Sequential substitutions in a nanobody directed at an HTH araC/xylS-type domain-containing protein

Target, an HTH araC/xylS-type domain-containing protein from Gammaproteobacteria (possibly one domain of a longer protein): MNKLTEVLLVELIRMNFGQRDDTALLRALADKHIAKALQLMHDNPAKAWSLDTLASEVGMSRAGFAKRFKQRVEYSMFDYLTQLRLQRAQALLEDTELPLYEIASRVGYASDLAFTRTFKKRLGFTPTAYRKTVREKHAQGR
Starting binder, a 113-residue nanobody, numbered sequentially along the chain shown: EVQLVESGGGVVQPGGSLRLSCVASRITIRNSWMAWYRQTPGNQRDWLATISPGGIGFYADSVKGRFTVSRDNAKNTVYLQMNSLRPEDTALYYCRDLWRQYWGQGTLVTVSS

In silico complex, binder last:
Amino acid sequence: MNKLTEVLLVELIRMNFGQRDDTALLRALADKHIAKALQLMHDNPAKAWSLDTLASEVGMSRAGFAKRFKQRVEYSMFDYLTQLRLQRAQALLEDTELPLYEIASRVGYASDLAFTRTFKKRLGFTPTAYRKTVREKHAQGR
Amino acid sequence: EVQLVESGGGVVQPGGSLRLSCVASRITIRNSWMAWYRQTPGNQRDWLATISPGGIGFYADSVKGRFTVSRDNAKNTVYLQMNSLRPEDTALYYCRDLWRQYWGQGTLVTVSS
Repeated sequence: MNKLTEVLLVELIRMNFGQRDDTALLRALADKHIAKALQLMHDNPAKAWSLDTLASEVGMSRAGFAKRFKQRVEYSMFDYLTQLRLQRAQALLEDTELPLYEIASRVGYASDLAFTRTFKKRLGFTPTAYRKTVREKHAQGR
Repeated sequence: EVQLVESGGGVVQPGGSLRLSCVASRITIRNSWMAWYRQTPGNQRDWLATISPGGIGFYADSVKGRFTVSRDNAKNTVYLQMNSLRPEDTALYYCRDLWRQYWGQGTLVTVSS
């Protein structure tokens, strides 16, 4: 991974932080174990990450990793991964004509049903409604 | 601690309007998806509206055309403008940060003649 990719990764992580300034982001990235975990998830959000697999990759116990991740990132690992996957799905819904089952697969869901349920539970509306709304906005701006 | 504080609830006659506010503290909601829910006694919280970080609103069919969600990132605040209120809109109204899964404590709206 080159320097340009590292800059993009930091900006993607910043998008998930809800701080007034970058202080919490900087603390999370200064923790080398948490920074590596964030990089692993952002590089491959579709991988079946678990607390066990991420903790192992960064050289921490499962319990220690879960606690420190929540402290530094202010999300559980699973909530962060879900948010990341849905953000990537939103981009695919906007930028491509891929069918829902393909988008679901690309972002780490076993089926379009599982993807749709999670998307609606987290955001209140379906991926189809999202795509339609965004497309209507783009058609107006043309 | 992270807090979402709703305000602006009250008693209003049918056909009236109210504007609810949800102010966040200890987090910045600029990049967050924010939503409004409501709850009547003995029922689950019902989704009403969601606003994207970019300001696009999504609405449940029951409130579409009557309710408008908006945000003011400089004030770290989300709003729900409720027009043409009906007695069935009487409920405790909550805002929620959808990504962090925080809830506010709610503000009561009563619509009665």

Proteins of this family are typically transcription regulators that bind DNA through helix-turn-helix motifs. The site combines helical residues, among them Phe17, Asp79, Gln83, Leu86, Gln90, Arg122, Leu123, Tyr130, Thr133 and Lys137, with loop residues Gly18, Gln19, Glu74, Tyr75, Gly124 and Phe125. It therefore offers a greasy, partly aromatic centre with charged and polar groups around it. In the starting binder, Trp33 of CDR1, Trp47 of the framework and Thr50 and Phe58 of CDR2 cover the Leu123/Phe125 region, while CDR3 reaches Tyr75, Asp79, Gln83 and Leu86. All structures and binding outcomes below are computed, not measured, and each binding effect should be read as a model's prediction. Each step is compared with the current lead, the best design up to that point.

The first step places phenylalanine in place of Arg100 and aspartate in place of Gln101, both in CDR3. Arg100 lies against target Gly18 and Tyr75, and Gln101 hydrogen-bonds to target Asp79. The paired change is predicted to hurt binding, and the starting binder remains the lead. The new pose is too uncertain for its contacts to be read. One plausible factor is repulsion between the new aspartate and Asp79, though the two substitutions are not separated.

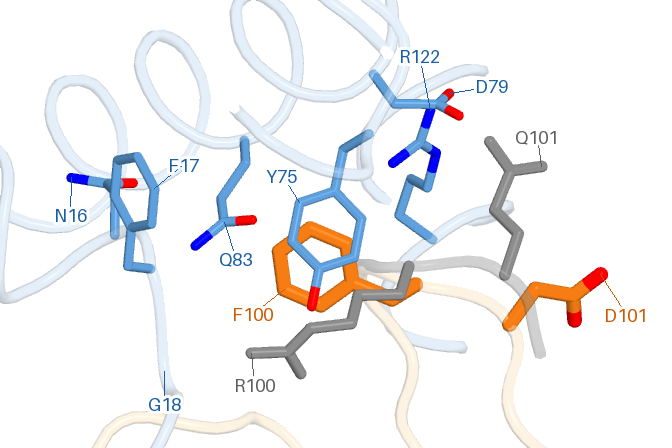
Phenylalanine in place of Arg100 and aspartate in place of Gln101, with target residues including Gly18, Tyr75 and Asp79; old side chains are gray, new ones orange and target residues blue. Each close-up shows one of several predicted models, with close polar atoms joined by dashes; the text follows the consensus of the predictions, so the two can differ.

The second step puts isoleucine in place of Leu98 and leucine in place of Gln101. In the lead, Leu98 touches target Leu123 and Gln101 bonds to Asp79. With both in place, binding to the target is expected to increase relative to the lead, and both are carried forward. Ile98 now meets Arg122 and Leu123, and Leu101 rests against Tyr75, Asp79 and Arg122. Trp99 gains contact with Arg122 and a hydrogen bond from its own backbone to Tyr75, while Thr28 loses its contacts with Gln19. The likely benefit is more nonpolar contact from CDR3, with credit shared between the two.

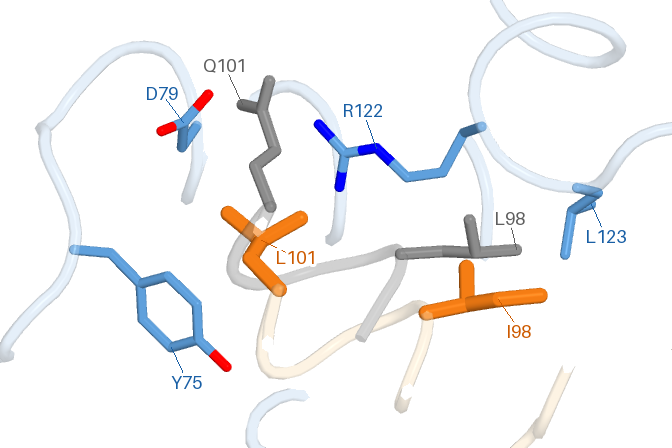
Isoleucine in place of Leu98 and leucine in place of Gln101, with target Tyr75, Asp79, Arg122 and Leu123.

Next come leucine in place of Thr50, methionine in place of Ile98 and serine in place of Arg100. The Thr50 side chain hydrogen-bonds to the backbone of target Leu123 and touches Phe125; Ile98 covers Arg122 and Leu123; Arg100 sits loosely near Phe17 to Arg20 and Tyr75. The trio is predicted to make binding much weaker, and the lead is kept. No reliable pose emerges. Leucine cannot form the hydrogen bond that Thr50 makes, which may contribute, but the three effects remain entangled.

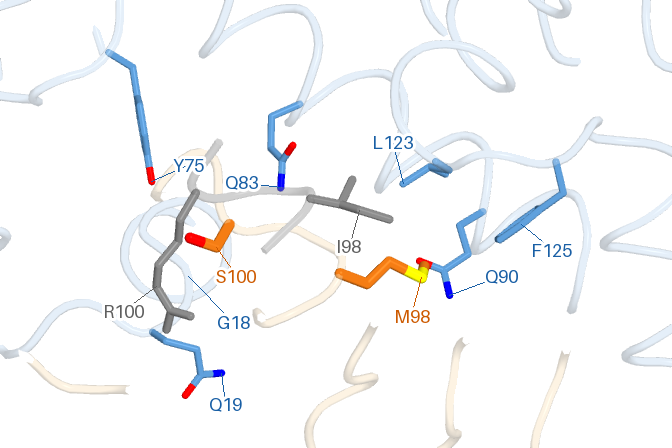
Serine in place of Arg100 and methionine in place of Ile98, with target residues including Tyr75, Gln83, Leu123 and Phe125.

The fourth step combines leucine in place of Asn31, serine in place of Gly57 and valine in place of Arg100. Asn31 contacts target Gln19, Gly57 only grazes Thr133, and Arg100 hovers near the Phe17 to Arg20 stretch and Tyr75. Following these substitutions, the target is predicted to be bound worse than by the lead, which stands. The binder shifts on the surface: Val100 touches Gly18, residues 31 and 57 have no lasting contact, and Trp47, Ile56 and Phe58 lose contacts with Phe125, Lys137 and Tyr130 respectively. The loss of this CDR2-side packing probably matters, whichever substitution causes it.

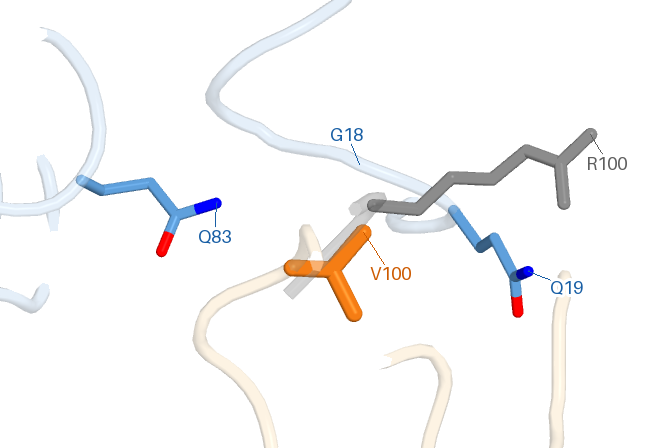
Valine in place of Arg100, with the old binder laid onto the new pose and target Gly18, Gln19 and Gln83 drawn.

The fifth step introduces serine in place of Gly54, tyrosine in place of Phe58 and glutamate in place of Leu101. Gly54 has no steady target contact, Phe58 packs against Phe125, Tyr130 and Thr133, and Leu101 covers Tyr75, Asp79 and Arg122. The interface is predicted to be far less stable than before, so the lead is unchanged. Tyr58 keeps all three contacts of its predecessor, whereas Glu101 keeps none and Trp99 leaves Leu123. A negative charge near Asp79 is a reasonable suspect, though not an isolated one.

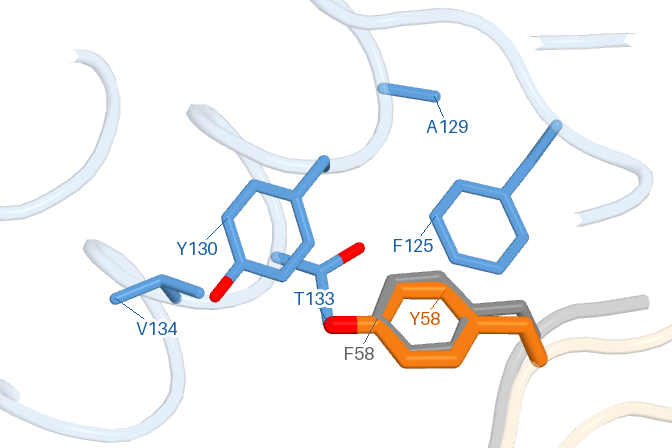
Tyrosine in place of Phe58, with target Phe125, Ala129, Tyr130, Thr133 and Val134.

The sixth step is a single substitution, glycine in place of Ile98, which packs on target Arg122 and Leu123. It is predicted to help binding and becomes part of the lead. Gly98 itself only brushes Arg122, but its neighbours rearrange: the backbone of Trp99 now hydrogen-bonds to Arg122 instead of Tyr75, Arg100 bonds to Tyr75, and Trp33 regains Gln90. Removing the side chain probably gives the loop room to settle.

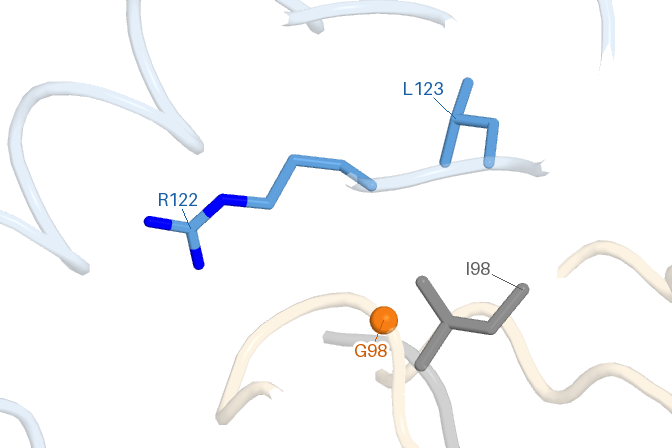
Glycine in place of Ile98, with target Arg122 and Leu123.

The seventh step tests leucine in place of Ile56, a CDR2 residue resting on target Lys137. Once this variant is considered, binding is expected to stay about level with the lead, and the substitution is not adopted. Leu56 makes the same contact, as might be expected of two aliphatic side chains of equal size.

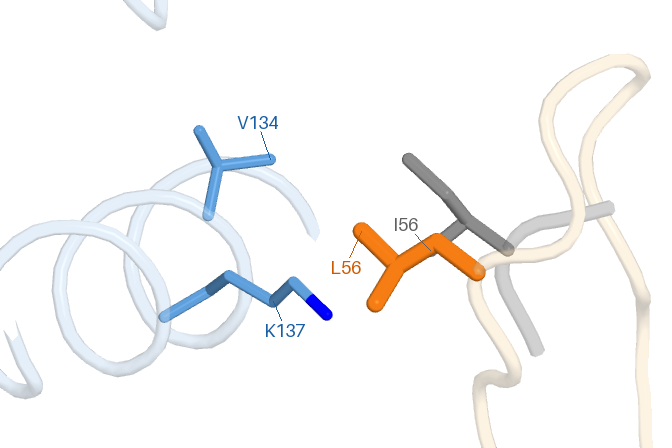
Leucine in place of Ile56, with target Val134 and Lys137.

The eighth step sets phenylalanine in place of Trp99, whose ring touches target Gln83, Leu86, Arg122 and Leu123 and whose backbone bonds to Arg122. The predicted binding is about the same, and Trp99 is retained. Phe99 preserves all these contacts and adds Thr82, while Trp33 loses Phe125. A smaller aromatic ring seems sufficient here.

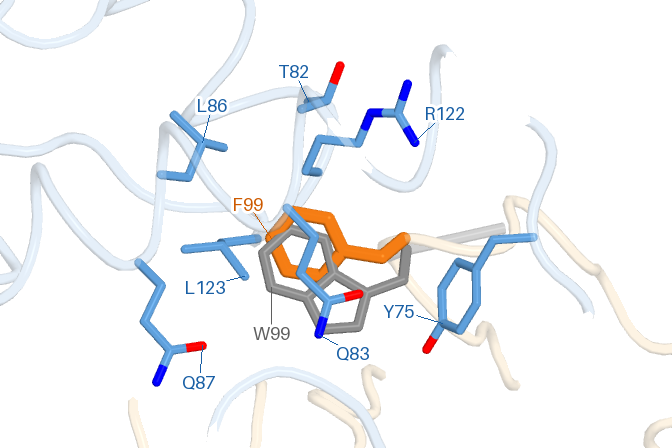
Phenylalanine in place of Trp99, with target residues including Thr82, Gln83, Leu86, Arg122 and Leu123.

The ninth step puts glutamate in place of Gly98, which barely meets target Arg122. Following this substitution, the target is predicted to be bound much worse than by the lead, which is kept. The pose is not trustworthy enough to describe. Charge alone would suggest attraction to Arg122, so the added bulk and the loss of glycine's flexibility are likelier causes.

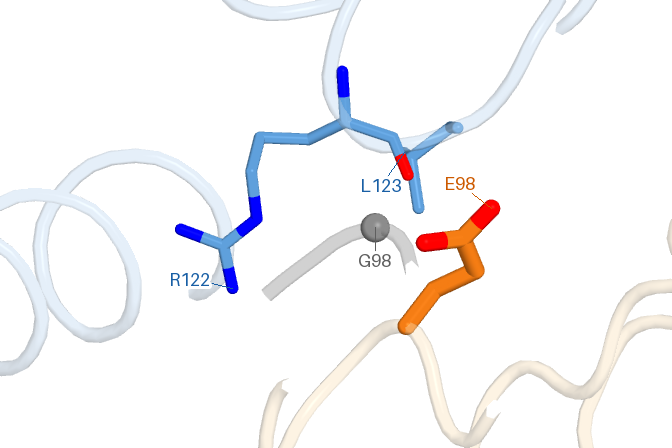
Glutamate in place of Gly98, with target Arg122 and Leu123.

The tenth step pairs isoleucine in place of Thr28 with leucine in place of Ile56. Thr28 lies against target Arg20 and Ile56 against Lys137. The interface is predicted to be about as stable as before, and neither substitution is carried forward. Ile28 touches Arg20 only lightly, and Leu56 again holds Lys137. The Thr28 contact at the rim probably contributes little.

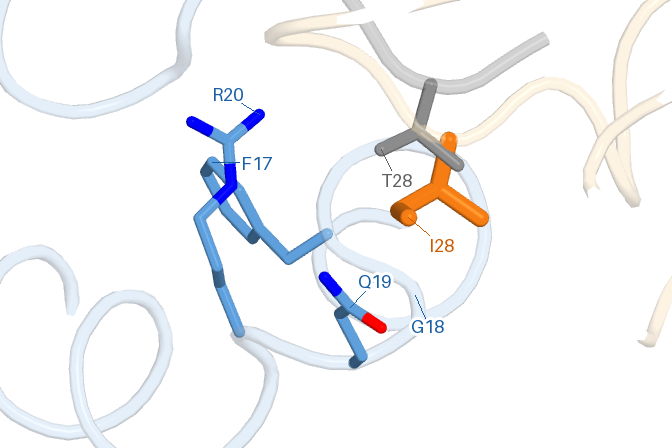
Isoleucine in place of Thr28, with target Phe17, Gly18, Gln19 and Arg20.

In the eleventh step asparagine stands in place of Ser32, a CDR1 residue with only slight contact with target Tyr75. The change is predicted to be roughly neutral for binding, and Ser32 stays. Asn32 makes no steady contact. Elsewhere, Arg26 gains a salt bridge with Glu74 and Trp33 a hydrogen bond to Gln90, while Trp99 loses Leu123 and Arg100 its bond to Tyr75. These gains and losses may offset one another.

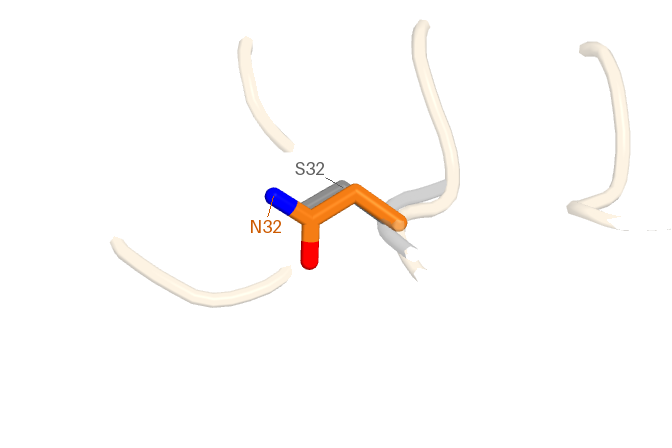
Asparagine in place of Ser32, with the old binder laid onto the new pose and no target residue close enough to be drawn.

The twelfth step joins tyrosine in place of Trp33, leucine in place of Ile56 and lysine in place of Arg96. Trp33 packs on target Gln90, Leu123, Phe125 and Tyr130; Ile56 touches Lys137; the Arg96 side chain hydrogen-bonds to the backbone of Lys121. With all three, binding is expected to increase relative to the lead, and all three are carried forward. Tyr33 gives up Tyr130 but gains a hydrogen bond to Gln90, Leu56 now also reaches Thr133 and Val134, and Lys96 preserves the bond to Lys121. Tyrosine's mix of ring and hydroxyl suits this partly polar spot, but the credit cannot be divided; leucine at 56 alone was level earlier.

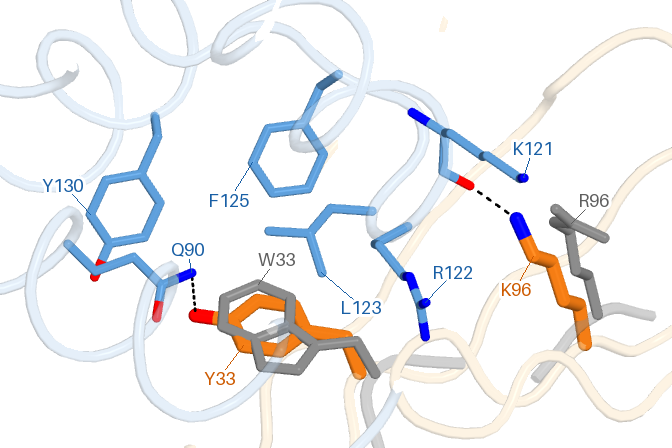
Tyrosine in place of Trp33 and lysine in place of Arg96, with target residues including Gln90, Lys121, Leu123 and Phe125.

The thirteenth step brings serine in place of Asn31, phenylalanine in place of Leu56 and threonine in place of Arg100. The Asn31 side chain bonds to the backbone of target Phe17 and packs on Phe17 and Gly18, Leu56 covers Thr133, Val134 and Lys137, and Arg100 rests on Tyr75. Together they are predicted to make binding much weaker, and the lead holds. Ser31 bonds to the Met15 backbone instead, Phe56 keeps only Lys137, and Thr100 still meets Tyr75. Reduced packing at 31 and 56 is a plausible cause.

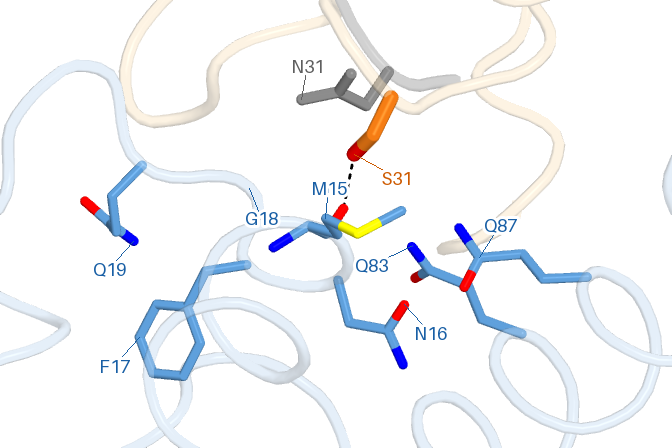
Serine in place of Asn31, with target residues including Met15, Phe17, Gly18 and Gln19.

The fourteenth step has serine in place of Leu56 and threonine in place of Leu101. Leu56 packs on target Thr133, Val134 and Lys137, and Leu101 on Arg122. The target is predicted to be bound worse than by the lead, which is unchanged. Ser56 retains only Lys137, while Thr101 still touches Arg122. Both substitutions trade nonpolar surface for polarity, which probably weakens the packing.

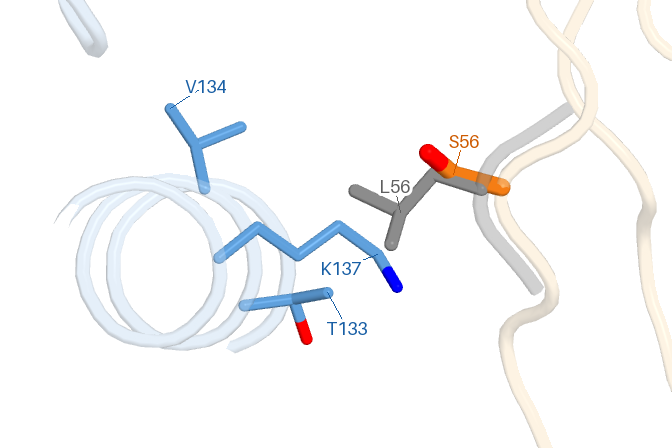
Serine in place of Leu56, with target Thr133, Val134 and Lys137.

The fifteenth step combines histidine in place of Arg30, tryptophan in place of Leu56 and alanine in place of Phe58. Arg30 grazes target Gln19, Leu56 covers Thr133, Val134 and Lys137, and Phe58 packs on Phe125, Tyr130 and Thr133. The interface is predicted to be less stable than before, and the lead is kept. Trp56 reaches Phe125, Tyr130, Thr133 and Lys137, but Ala58 holds only Phe125. The large ring at 56 apparently does not make up for the small side chain at 58.

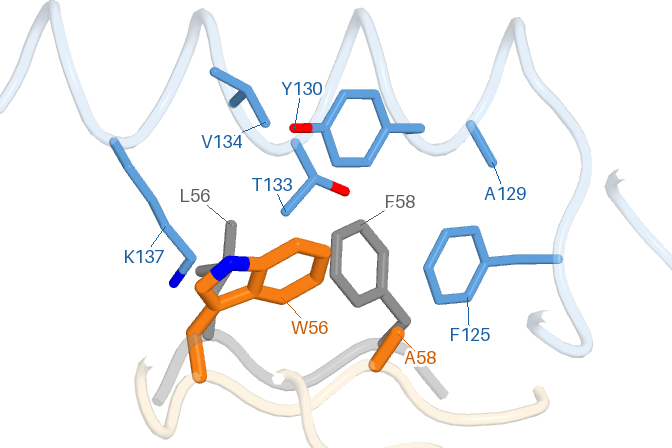
Tryptophan in place of Leu56 and alanine in place of Phe58, with target residues including Phe125, Tyr130, Thr133 and Lys137.

The sixteenth step places asparagine in place of Tyr33 and arginine in place of Gly98. Tyr33 hydrogen-bonds to target Gln90 and packs on Gln90, Leu123 and Phe125; Gly98 barely meets Arg122. The pair is predicted to hurt binding badly, and the lead stays. Arg98 bonds to the backbone of Lys121, Arg122 and Leu123, yet the binder shifts, Asn33 loses Phe125, and the Lys96 and Trp99 backbone-region bonds disappear. Bringing a positive charge and bulk beside Lys121 and Arg122 may cost more than the new bonds return.

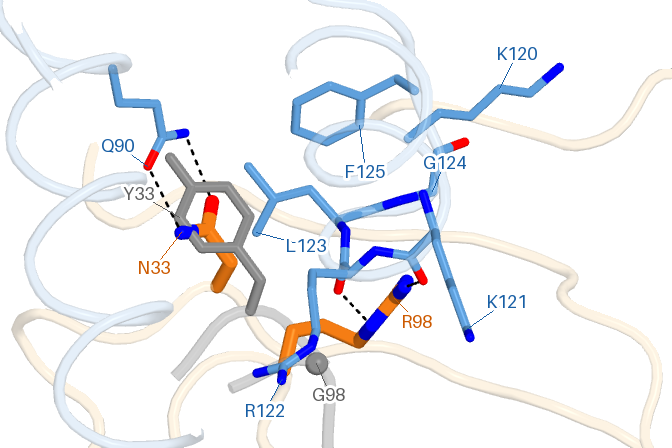
Asparagine in place of Tyr33 and arginine in place of Gly98, with target residues including Gln90, Lys121, Arg122, Leu123 and Phe125.

The seventeenth step uses methionine twice, in place of Phe58 and in place of Arg100. Phe58 packs on target Phe125, Tyr130 and Thr133, and Arg100 on Tyr75. With both present, binding is expected to decrease relative to the lead, which remains. Met58 keeps its predecessor's contacts and adds Ala129, and Met100 adds Gln83, so the contacts do not explain the loss.

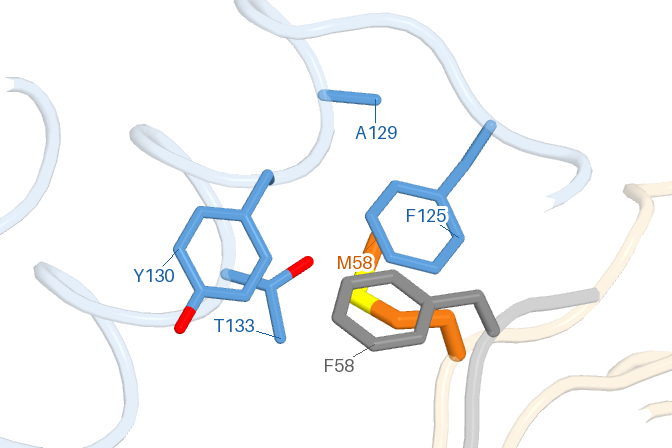
Methionine in place of Phe58, with target Phe125, Ala129, Tyr130 and Thr133.

The eighteenth step unites serine in place of Arg30, leucine in place of Phe58 and asparagine in place of Arg100. Arg30 grazes target Gln19, Phe58 packs on Phe125, Tyr130 and Thr133, and Arg100 lies on Tyr75. The combination is predicted to make binding much weaker, and the lead is retained. Asn100 gains a hydrogen bond to Tyr75, but Leu58 loses Tyr130 and the binder shifts. Losing the aromatic ring at 58 may contribute.

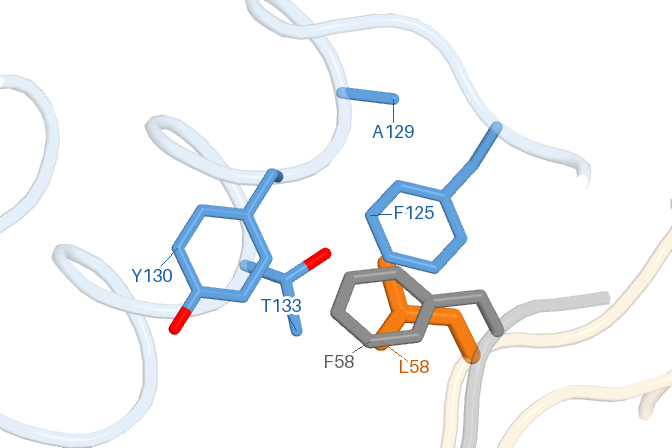
Leucine in place of Phe58, with target Phe125, Ala129, Tyr130 and Thr133.

The best design overall is therefore the lead set at the twelfth step, predicted to bind far better than the starting binder. It carries tyrosine at 33, leucine at 56, lysine at 96, glycine at 98 and leucine at 101.
Sequence of the best design: EVQLVESGGGVVQPGGSLRLSCVASRITIRNSYMAWYRQTPGNQRDWLATISPGGLGFYADSVKGRFTVSRDNAKNTVYLQMNSLRPEDTALYYCKDGWRLYWGQGTLVTVSS

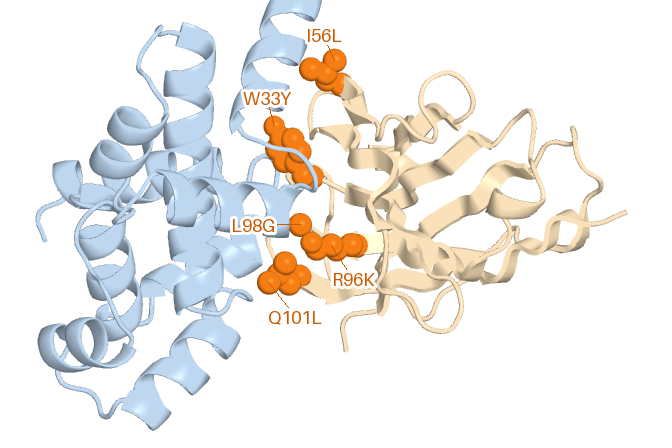
The whole complex of the best design, target pale blue and binder pale orange, with the side chains that differ from the start as orange spheres.

Taken together, the predictions favor a binder that covers the target's Leu123/Phe125/Tyr130 patch with nonpolar and aromatic side chains and places polar groups only where they find partners. The clearest evidence concerns position 98, where glycine alone improves on isoleucine and glutamate alone is strongly unfavorable; arginine also fares badly there, though alongside another substitution. Small and flexible is the safest choice. At 99 an aromatic side chain is kept throughout, and phenylalanine does about as well as tryptophan against Gln83, Leu86 and Leu123.

Other preferences rest on combined substitutions and are less certain. Position 101 seems to want a nonpolar side chain such as leucine near Arg122; aspartate, glutamate and threonine all appear in weaker combinations, and acids there sit close to Asp79. Position 56 accepts isoleucine or leucine against Lys137, whereas serine, phenylalanine and tryptophan occur only in losing sets. Phe58 is best left alone, since every set that replaces it fares worse, even when tyrosine or methionine preserves its contacts. The same holds for Arg100 beside Tyr75, for Asn31 near Phe17 and Gly18, and, on a single trial, for Thr50 with its bond to the Leu123 backbone. Tyrosine at 33, bonded to Gln90, and lysine at 96, bonded to the Lys121 backbone, belong to the best design, though neither is tested alone. Positions 28 and 32, at the rim, tolerate the changes tried and offer little predicted gain.